The target is the energy transducer TonB from Gluconobacter japonicus.

Target sequence: MACVCLMQVLGGFWYFHHQNDSRANRRASINWALTPAMKYPKNLLLRQVQDRVSLTCQVDPTGYAHGCHITDGRYMEFNQTALVFVEHAIFNPALQNGHPVKDDHYTLHINFRVK

Starting antibody Fv, numbered sequentially along each chain: VH: EVQLVESGGGLVQPGGSLRLSCAASGFTLSDSQMNWVRQAPGKGLEWVGEIFHDDPEVTTHYAESVKGRFTISRDDSKNSLYLQMNSLKTEDTAVYYCARVNFAVSDPGSNSLYLDPWGQGTTVTVSS VL: DIVMTQTPLSLSVTPGQPASISCKSSQSLLSNGRNNYFNWVLQKPGQSPQRLIYEASNRASGVPDRFSGSGSGTDFTLKISRVEAEDVGVYYCMQLLELLTFGQGTKLEIK

Predicted structure:
């Protein structure tokens, strides 16, 4: 059997050479090439407010986040901005044996920094 | 204030095993995506592998050159990251660094990913 | 994988003179028409790598303004307007759009 095993990293784009029956396992990750940028809230930027926001989500097999909630964050405006970002983010979905599956616990940490 | 300190390097024969540690302080390691990066003597930086935060079991990715031989793990109770290296080859001789991934938002629309901090490194020598 | 190609691999510069380092990626690092997930790091002799430039053009905290980064997409440049002795070391480009990859490094020495 002629087999081209491509041990490529699956970040960013889904491409695949079917070969030596290898199957990939991975957790969901943001596709940074396709995900819209987050914007710093204007009023907090003007006041030079900084924070680190943490959130968790479920990521479905098609690469979209659901059920997101803030787990750490001191400012409502940062928290809301983070939630909007992740709900519009495009993910590389989790894989089990090469097949897209739900990731029940995706976590993201965001540093809002003025400089 | 945030700091990473690697340890566990040493001299080992080809085919041997070694476990490196990366101790984090000033932040909770399980909240961050972490990388191992190595540098052979006189050579450039080479990515070894990554572990995603909040994933005690599964989510690691490895460079092709180490896949199947190296395993990244984490012990949250010790706030420490590990690199288990098996079936070592002379080509694995390098200084090994751990580094934390950051996602930052600054200026309207400035999104960035970067590594900070880096540890000081620990040296692995694989030699007969 | 995204291949990062640096030129030159070695530079020897008289103090006070400018230096320029190029990095090309095998595919675009530009996202949403605005953000380049591209960084420069510096490894001084005997030290671990440290942040220098993030998102192609922004200096990390504590980096002198004689350092500047430019470029977008696939072509990126690091410039040092006046090289000083403390600038010696190896400069790496790197990308985090996908799995982390580095350029080969550019060794900067003072003549």
């Amino acid at each position: 059997m002629a087999c081209v095993c491509l041990m490529q990293v699956l970040g960013g784009f889904w491409y695949f050479h079917h070969q030596n029956d290898s199957r990939a396992n991975r957790r969901a990750s943001i596709n940074w090439a396709l995900t819209p940028a987050m914007k710093y809230p204007k009023n907090l930027l003007l006041r030079q407010v900084q924070d680190r926001v943490s959130l968790t989500c479920q990521v479905d097999p098609t690469g979209y986040a659901h059920g997101c909630h803030i787990t750490d964050g001191r400012y409502m405006e940062f928290n809301q901005t983070a939630l909007v970002f992740v709900e519009h983010a495009i993910f590389n979905p989790a894989l089990q044996n090469g097949h897209p599956v739900k990731d029940d616990h995706y976590t993201l940490h965001i540093n809002f920094r003025v400089k | 204030e945030v700091q990473l300190v690697e340890s566990g390097g040493g001299l080992v024969q080809p085919g041997g095993s070694l476990r490196l540690s990366c101790a984090a302080s000033g932040f909770t390691l399980s909240d961050s995506q972490m990388n191992w990066v190595r540098q052979a003597p006189g050579k450039g930086l080479e990515w070894v592998g990554e572990i995603f935060h909040d994933d005690p079991e599964v989510t690691t990715h490895y460079a092709e050159s180490v896949k199947g031989r190296f395993t990244i793990s984490r012990d949250d109770s010790k706030n420490s990251l590990y690199l288990q290296m098996n079936s070592l080859k002379t080509e694995d001789t390098a200084v090994y660094y751990c580094a934390r991934v950051n996602f930052a938002v600054s200026d309207p629309g400035s999104n960035s990913l970067y590594l900070d901090p880096w540890g000081q490194g620990t040296t692995v020598t694989v030699s007969s | 994988d995204i291949v990062m190609t640096q030129t030159p691999l070695s530079l020897s510069v008289t103090p006070g003179q400018p230096a320029s380092i190029s990095c090309k990626s095998s595919q675009s690092l530009l996202s949403n028409g605005r953000n380049n997930y591209f960084n420069w790091v510096l490894q001084k002799p005997g030290q671990s790598p440290q942040r220098l430039i993030y998102e192609a053009s922004n200096r990390a905290s504590g980096v002198p303004d004689r350092f500047s980064g430019s470029g977008s997409g696939t072509d990126f440049t690091l410039k040092i307007s006046r090289v000083e002795a403390e600038d010696v070391g190896v400069y790496y480009c790197m990308q985090l759009l996908e799995l982390l990859t580095f350029g080969q490094g550019t060794k900067l020495e003072i003549k």

All structures and binding outcomes here are computational estimates, and none has been measured.

VH N111, in CDR-H3, rests against target A37 and M38 and hydrogen-bonds to the M38 backbone. Is VH N111A likely to strengthen binding?

Prediction: No, it probably weakens it greatly. The candidate has no reliable bound arrangement, plausibly because alanine lacks the amide that makes the hydrogen bond. The starting design remains the parent sequence, on which the next candidate is built.

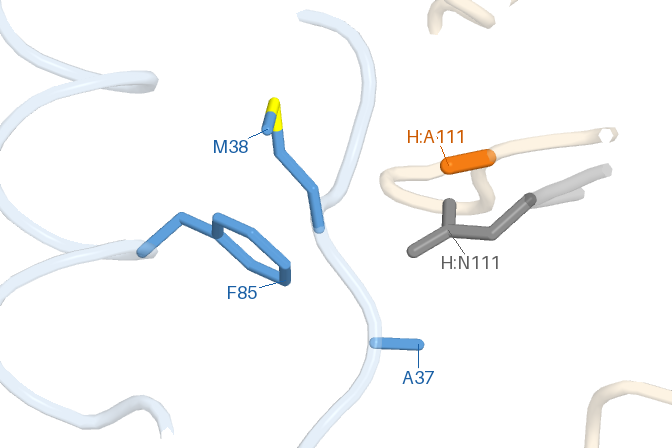
VH N111A is overlaid on the parent pose near target A37, M38 and F85, with the old side chain gray, the new one orange and target residues blue. Only one of the repeated predictions is pictured each time, with dashes for its possible hydrogen bonds; the text follows the consensus of the predictions, so the two can differ.

Is VH N111P, which replaces the same asparagine beside target A37 and M38, harmful or helpful?

Prediction: Harmful, apparently, and severely so. No convincing complex emerges. Proline cannot donate a hydrogen bond and restricts the backbone, either of which could unsettle this loop. The parent sequence stays.

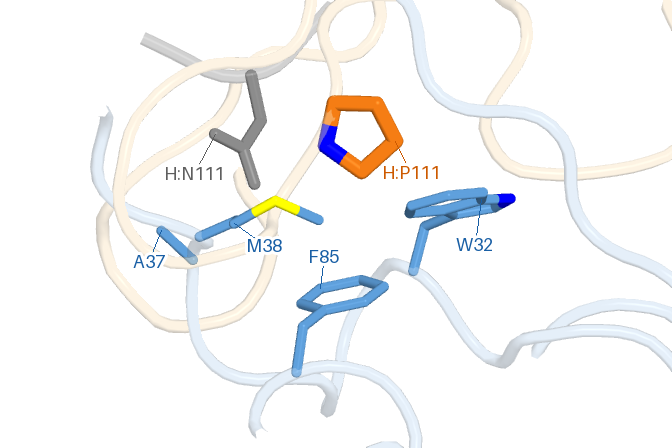
VH N111P is overlaid on the parent pose near target W32, A37, M38 and F85.

VH N102, also in CDR-H3, only grazes target N111. Would VH N102E help or hurt the interaction with the target?

Prediction: Help. The glutamate forms a salt bridge with target R52 and a hydrogen bond with target N111, so its extra reach and negative charge probably suit this polar patch. Elsewhere, VH T59 gains contact with target N25 and R26. This candidate becomes the parent sequence.

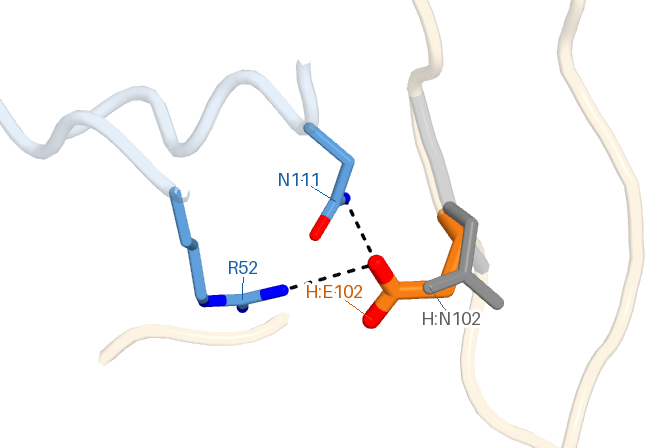
VH N102E is shown with target R52 and N111.

Characterise the effect on binding of VH N111Y, which puts an aromatic ring in place of the amide bonded to the target M38 backbone.

Prediction: Unfavourable: binding is expected to suffer greatly, and the antibody finds no dependable placement. Tyrosine can donate a hydrogen bond, but is probably too large to reproduce this one. Together with alanine and proline, it suggests a need for a compact polar group. The asparagine stays.

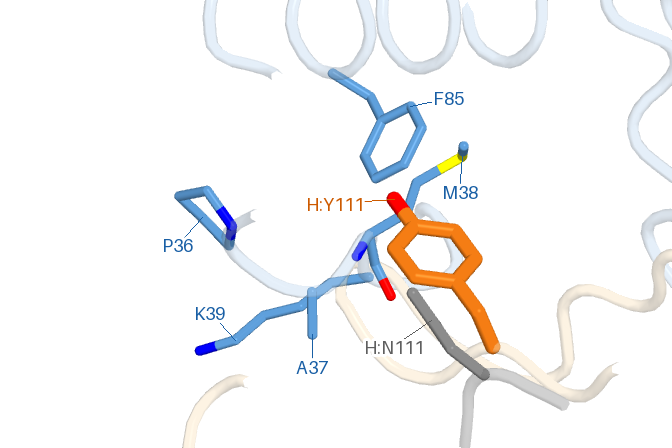
VH N111Y is overlaid on the parent pose near target P36, A37, M38 and K39.

VH T59, in CDR-H2, touches target N25 and R26 and hydrogen-bonds to the R26 backbone. In CDR-H3, VH F103 nestles among target W32, M38, F85 and I110 and pairs its backbone with target N111, which VH A104 just brushes. What would you expect VH T59H/F103Y/A104G to do to binding strength, if anything?

Prediction: Probably weaken it sharply. The complex is too uncertain to read new contacts from. A hydroxyl in a nonpolar cluster or a loop loosened by glycine could be costly, but no single mutation can be blamed. None is kept.

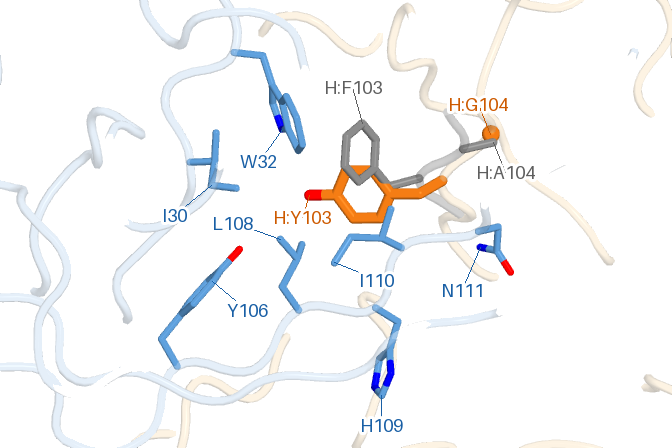
VH F103Y/A104G is overlaid on the parent pose near target W32, L108, I110 and N111.

VH V105, in CDR-H3, lies against target M38, I110 and F112, while its backbone hydrogen-bonds to those of target N111 and R113. In which direction does VH V105S shift affinity?

Prediction: Downward; affinity likely drops steeply, with no well-defined binding mode. Valine is nonpolar and favours an extended backbone, so serine may sacrifice both the packing and the pairing with the target strand. The parent sequence is unchanged.

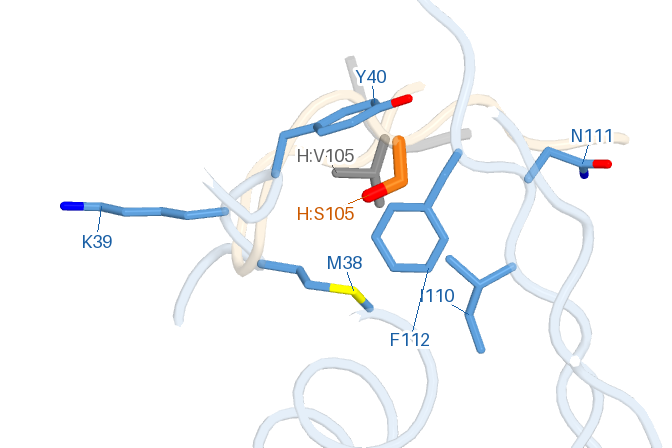
VH V105S is overlaid on the parent pose near target M38, Y40, I110 and F112.

The ring of VH F103 contacts target W32, M38, F85 and I110. Is VH F103V likely to strengthen binding?

Prediction: No, it probably weakens it drastically. The antibody cannot be placed with confidence. Valine is still hydrophobic, which suggests that this cluster also needs the size and flat face of the ring. Phenylalanine is retained.

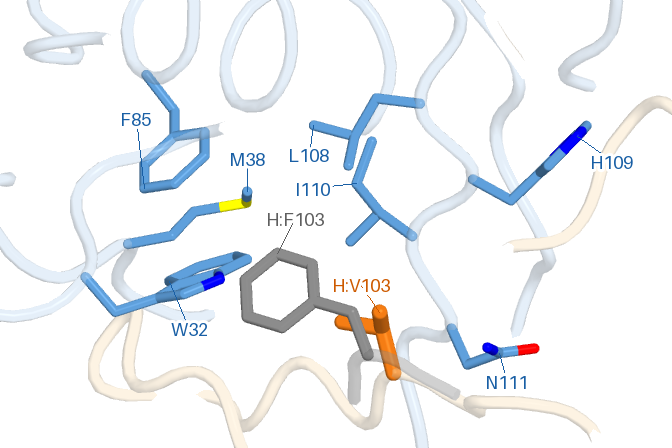
VH F103V is overlaid on the parent pose among target W32, M38, F85 and I110.

VH V58, in CDR-H2, skims target R27, and VH A104 skims target N111. VH D107, in CDR-H3, meets target L45 and has a backbone hydrogen bond with target K115. Is VH V58I/A104L/D107G harmful or helpful?

Prediction: Helpful, apparently. VH I58 lies against target N25 and R27 and pairs with the R27 backbone, while VH L104 reaches target N111 and R113. VH G107 makes only glancing contacts, VH T59 leaves target N25 and R26, and VH S106 leaves target K115. The larger side chains may outweigh these losses, or glycine may ease the loop's turn; this candidate cannot separate the effects. All three mutations enter the parent sequence.

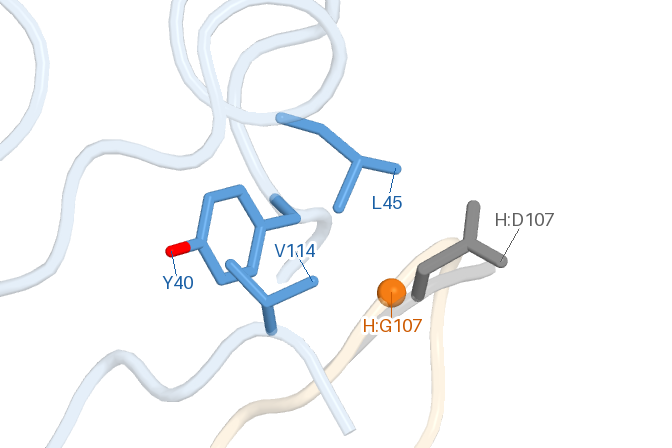
VH D107G is shown with target Y40, L45 and V114.

VH I58 now engages target N25 and R27. Would reverting it alone, with VH I58V, help or hurt the interaction?

Prediction: Hurt. Valine holds no steady contact with the target, the antibody shifts, and VH F103 picks up target L108. Isoleucine therefore seems to contribute in this background, perhaps by influencing how CDR-H2 sits, and it is kept.

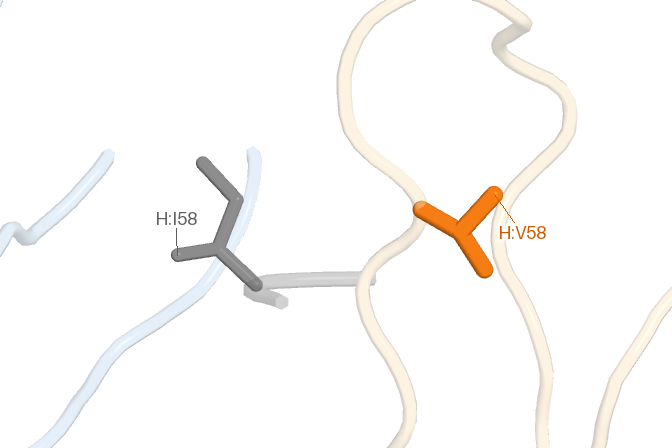
VH I58V is shown with the parent antibody overlaid on the new pose and no target residue close enough to draw.

In the current parent sequence, VH V105 touches target Y40 as well as M38, I110 and F112. Characterise the effect of VH V105S in this setting.

Prediction: Unfavourable: modelled binding again suffers heavily, and no trustworthy complex forms. The mutations acquired on either side of it in the loop apparently cannot make up for the lost nonpolar packing. Valine stays.

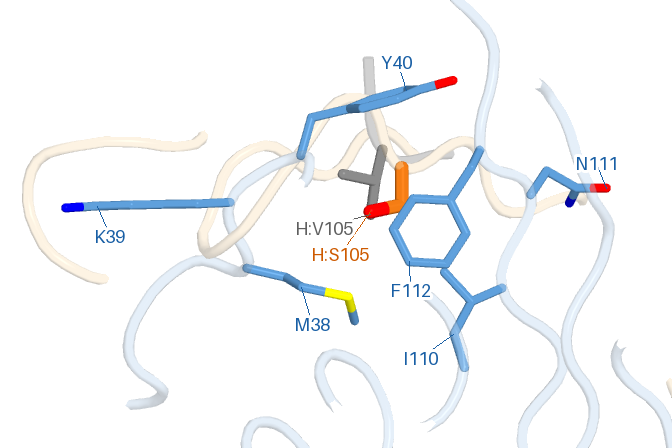
VH V105S is overlaid on the updated parent pose near target M38, Y40, I110 and F112.

VH H53, in CDR-H2, contacts target Y106 and T107 and hydrogen-bonds to the backbones of target H105 and T107. VH V105 occupies its nonpolar patch, and VL S31, in CDR-L1, bonds to the backbones of target W32 and A33. What would you expect VH H53E/V105T with VL S31L to do to binding strength?

Prediction: Probably weaken it a great deal. No clear bound structure results. Glutamate adds a charge, threonine brings a hydroxyl into nonpolar surroundings, and leucine removes a hydrogen-bonding group. Any of these could contribute, and none is carried forward.

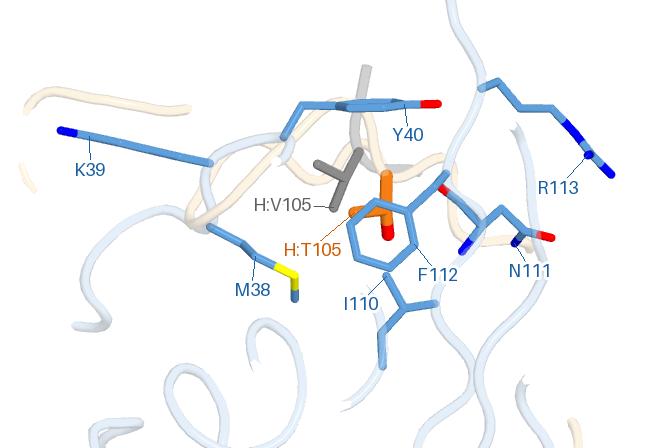
VH V105T is overlaid on the parent pose near target M38, Y40, I110 and F112.

Predict the direction in which affinity shifts when VH I58Y replaces the isoleucine lying against target N25 and R27.

Prediction: Neither direction; affinity is likely about unchanged. Tyrosine makes no lasting target contact, yet it avoids the penalty seen with valine, so contacts alone do not explain this position. The parent sequence keeps isoleucine.

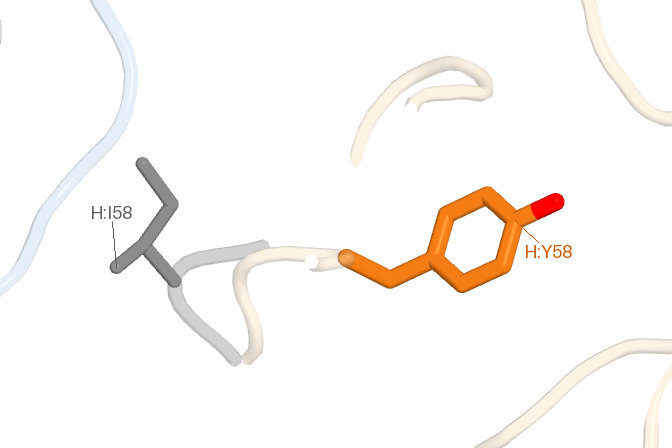
VH I58Y is shown with the parent antibody overlaid on the new pose and no target residue within drawing range.

VH H53 lies along target H105, Y106 and T107. Is VH H53E by itself likely to strengthen binding?

Prediction: No, it probably weakens it. Glutamate only brushes target R27 and T107, and the salt bridge between VH E102 and target R52 also disappears. A carboxylate presumably cannot replace histidine's ring packing or its ability to donate hydrogen bonds. The drop is smaller than when VH V105T and VL S31L accompany it, implying that at least one of those adds harm. Histidine stays.

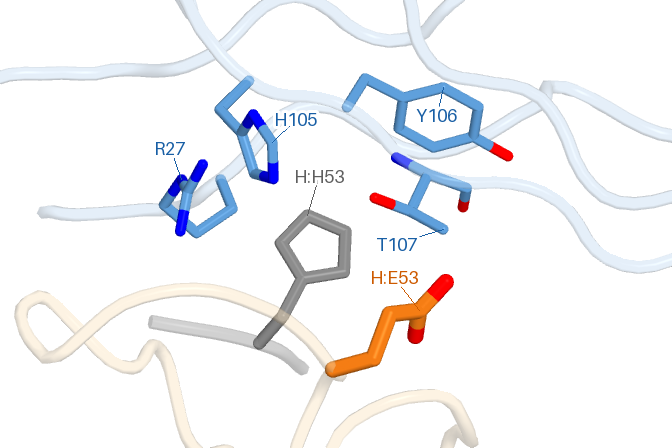
VH H53E is shown with target R27, H105, Y106 and T107.

VH F52, in CDR-H2, leans on target R27 and S29. Is VH F52R harmful or helpful?

Prediction: Helpful, apparently. Arginine keeps the contact with target S29, and VH D54 now meets target R27. VH H61 loses target R26, and VH F103 loses one hydrogen bond to target N111 while keeping its backbone pairing. A flexible, charged side chain may suit this polar loop better than a phenyl ring, though the mixed contact changes leave the cause uncertain. This candidate becomes the parent sequence.

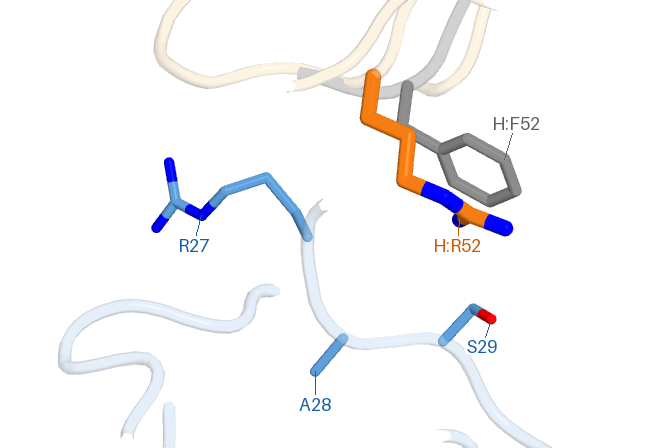
VH F52R is shown with target R27, A28 and S29.

VH V105 still sits against target M38, I110 and F112. Would VH V105D help or hurt the interaction?

Prediction: Hurt, and badly. The candidate has no credible docked position. Burying a carboxylate among nonpolar side chains is probably costly, in keeping with the results for serine. The parent sequence stands.

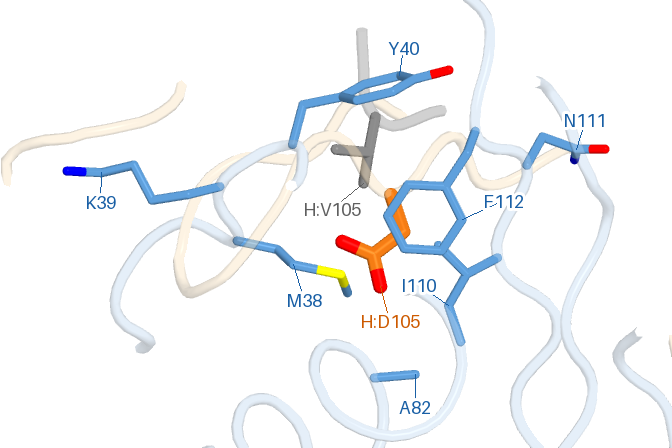
VH V105D is overlaid on the parent pose near target M38, Y40, I110 and F112.

VH I58 now spans target N25, R26 and R27, VH F103 fills the cluster around target W32 and F85, and VL S31 bonds to the target backbone at W32 and A33. Characterise the effect of VH I58L/F103V with VL S31R.

Prediction: Unfavourable: computed binding suffers severely, and the bound arrangement is unresolved. VH F103V is very damaging alone in an earlier background and may suffice to explain this, so little can be inferred about the other two mutations. All are set aside.

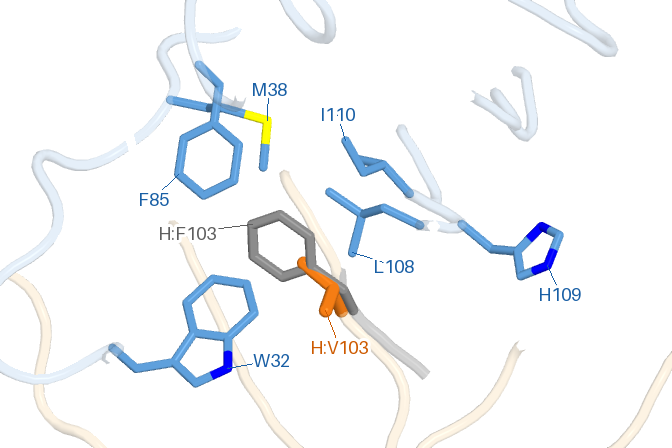
VH F103V is shown with target W32, M38, F85 and I110.

VH L104 rests on target N111 and R113. What would you expect VH L104N to do to binding strength, if anything?

Prediction: Probably little or nothing. Asparagine scarcely reaches either residue. VH S106 gains a hydrogen bond to the target R113 backbone, while VH H53 loses target T107 and VH V105 loses target I110. Leucine's packing thus seems dispensable, but with no clear gain the parent sequence keeps it.

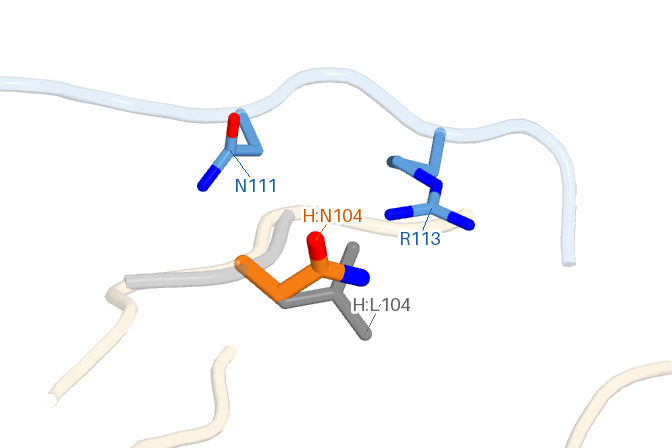
VH L104N is shown with target N111 and R113.

The best candidate overall carries VH F52R/V58I/N102E/A104L/D107G with VL unchanged. It has a confidently modelled interface and is predicted to bind far better than the starting design.

Its sequence is: VH: EVQLVESGGGLVQPGGSLRLSCAASGFTLSDSQMNWVRQAPGKGLEWVGEIRHDDPEITTHYAESVKGRFTISRDDSKNSLYLQMNSLKTEDTAVYYCARVEFLVSGPGSNSLYLDPWGQGTTVTVSS VL: DIVMTQTPLSLSVTPGQPASISCKSSQSLLSNGRNNYFNWVLQKPGQSPQRLIYEASNRASGVPDRFSGSGSGTDFTLKISRVEAEDVGVYYCMQLLELLTFGQGTKLEIK

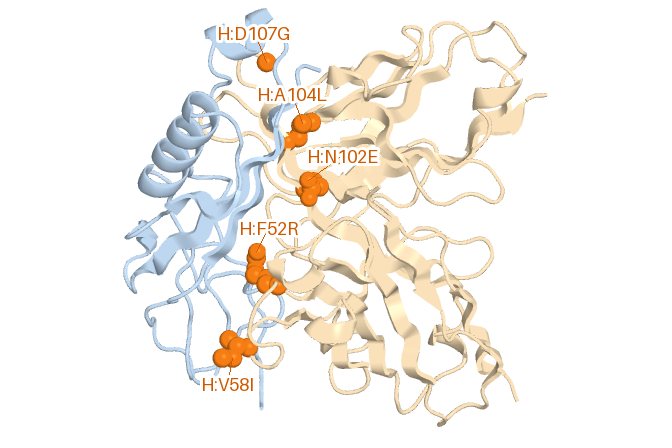
The final complex is shown with the target pale blue, the antibody pale orange and the side chains that differ from the start as orange spheres.

Against this target, the predictions favour a CDR-H3 that pairs its backbone with the target strand at N111 and R113 and covers the neighbouring nonpolar surface. That means a phenyl ring at VH 103, a compact hydrophobic valine at VH 105, and asparagine at VH 111 to bond with the target M38 backbone. Glutamate at VH 102 adds a salt bridge to target R52.

Around this core, they favour arginine over phenylalanine at VH 52, histidine over glutamate at VH 53, and isoleucine or tyrosine over valine at VH 58. VH 104 accepts leucine or asparagine. VH G107 is part of the preferred design, as is VL S31 beside target W32 and A33, but neither position is tested alone. The changes they most clearly disfavour are shrinking VH F103, making VH V105 polar or charged, and giving up the amide of VH N111.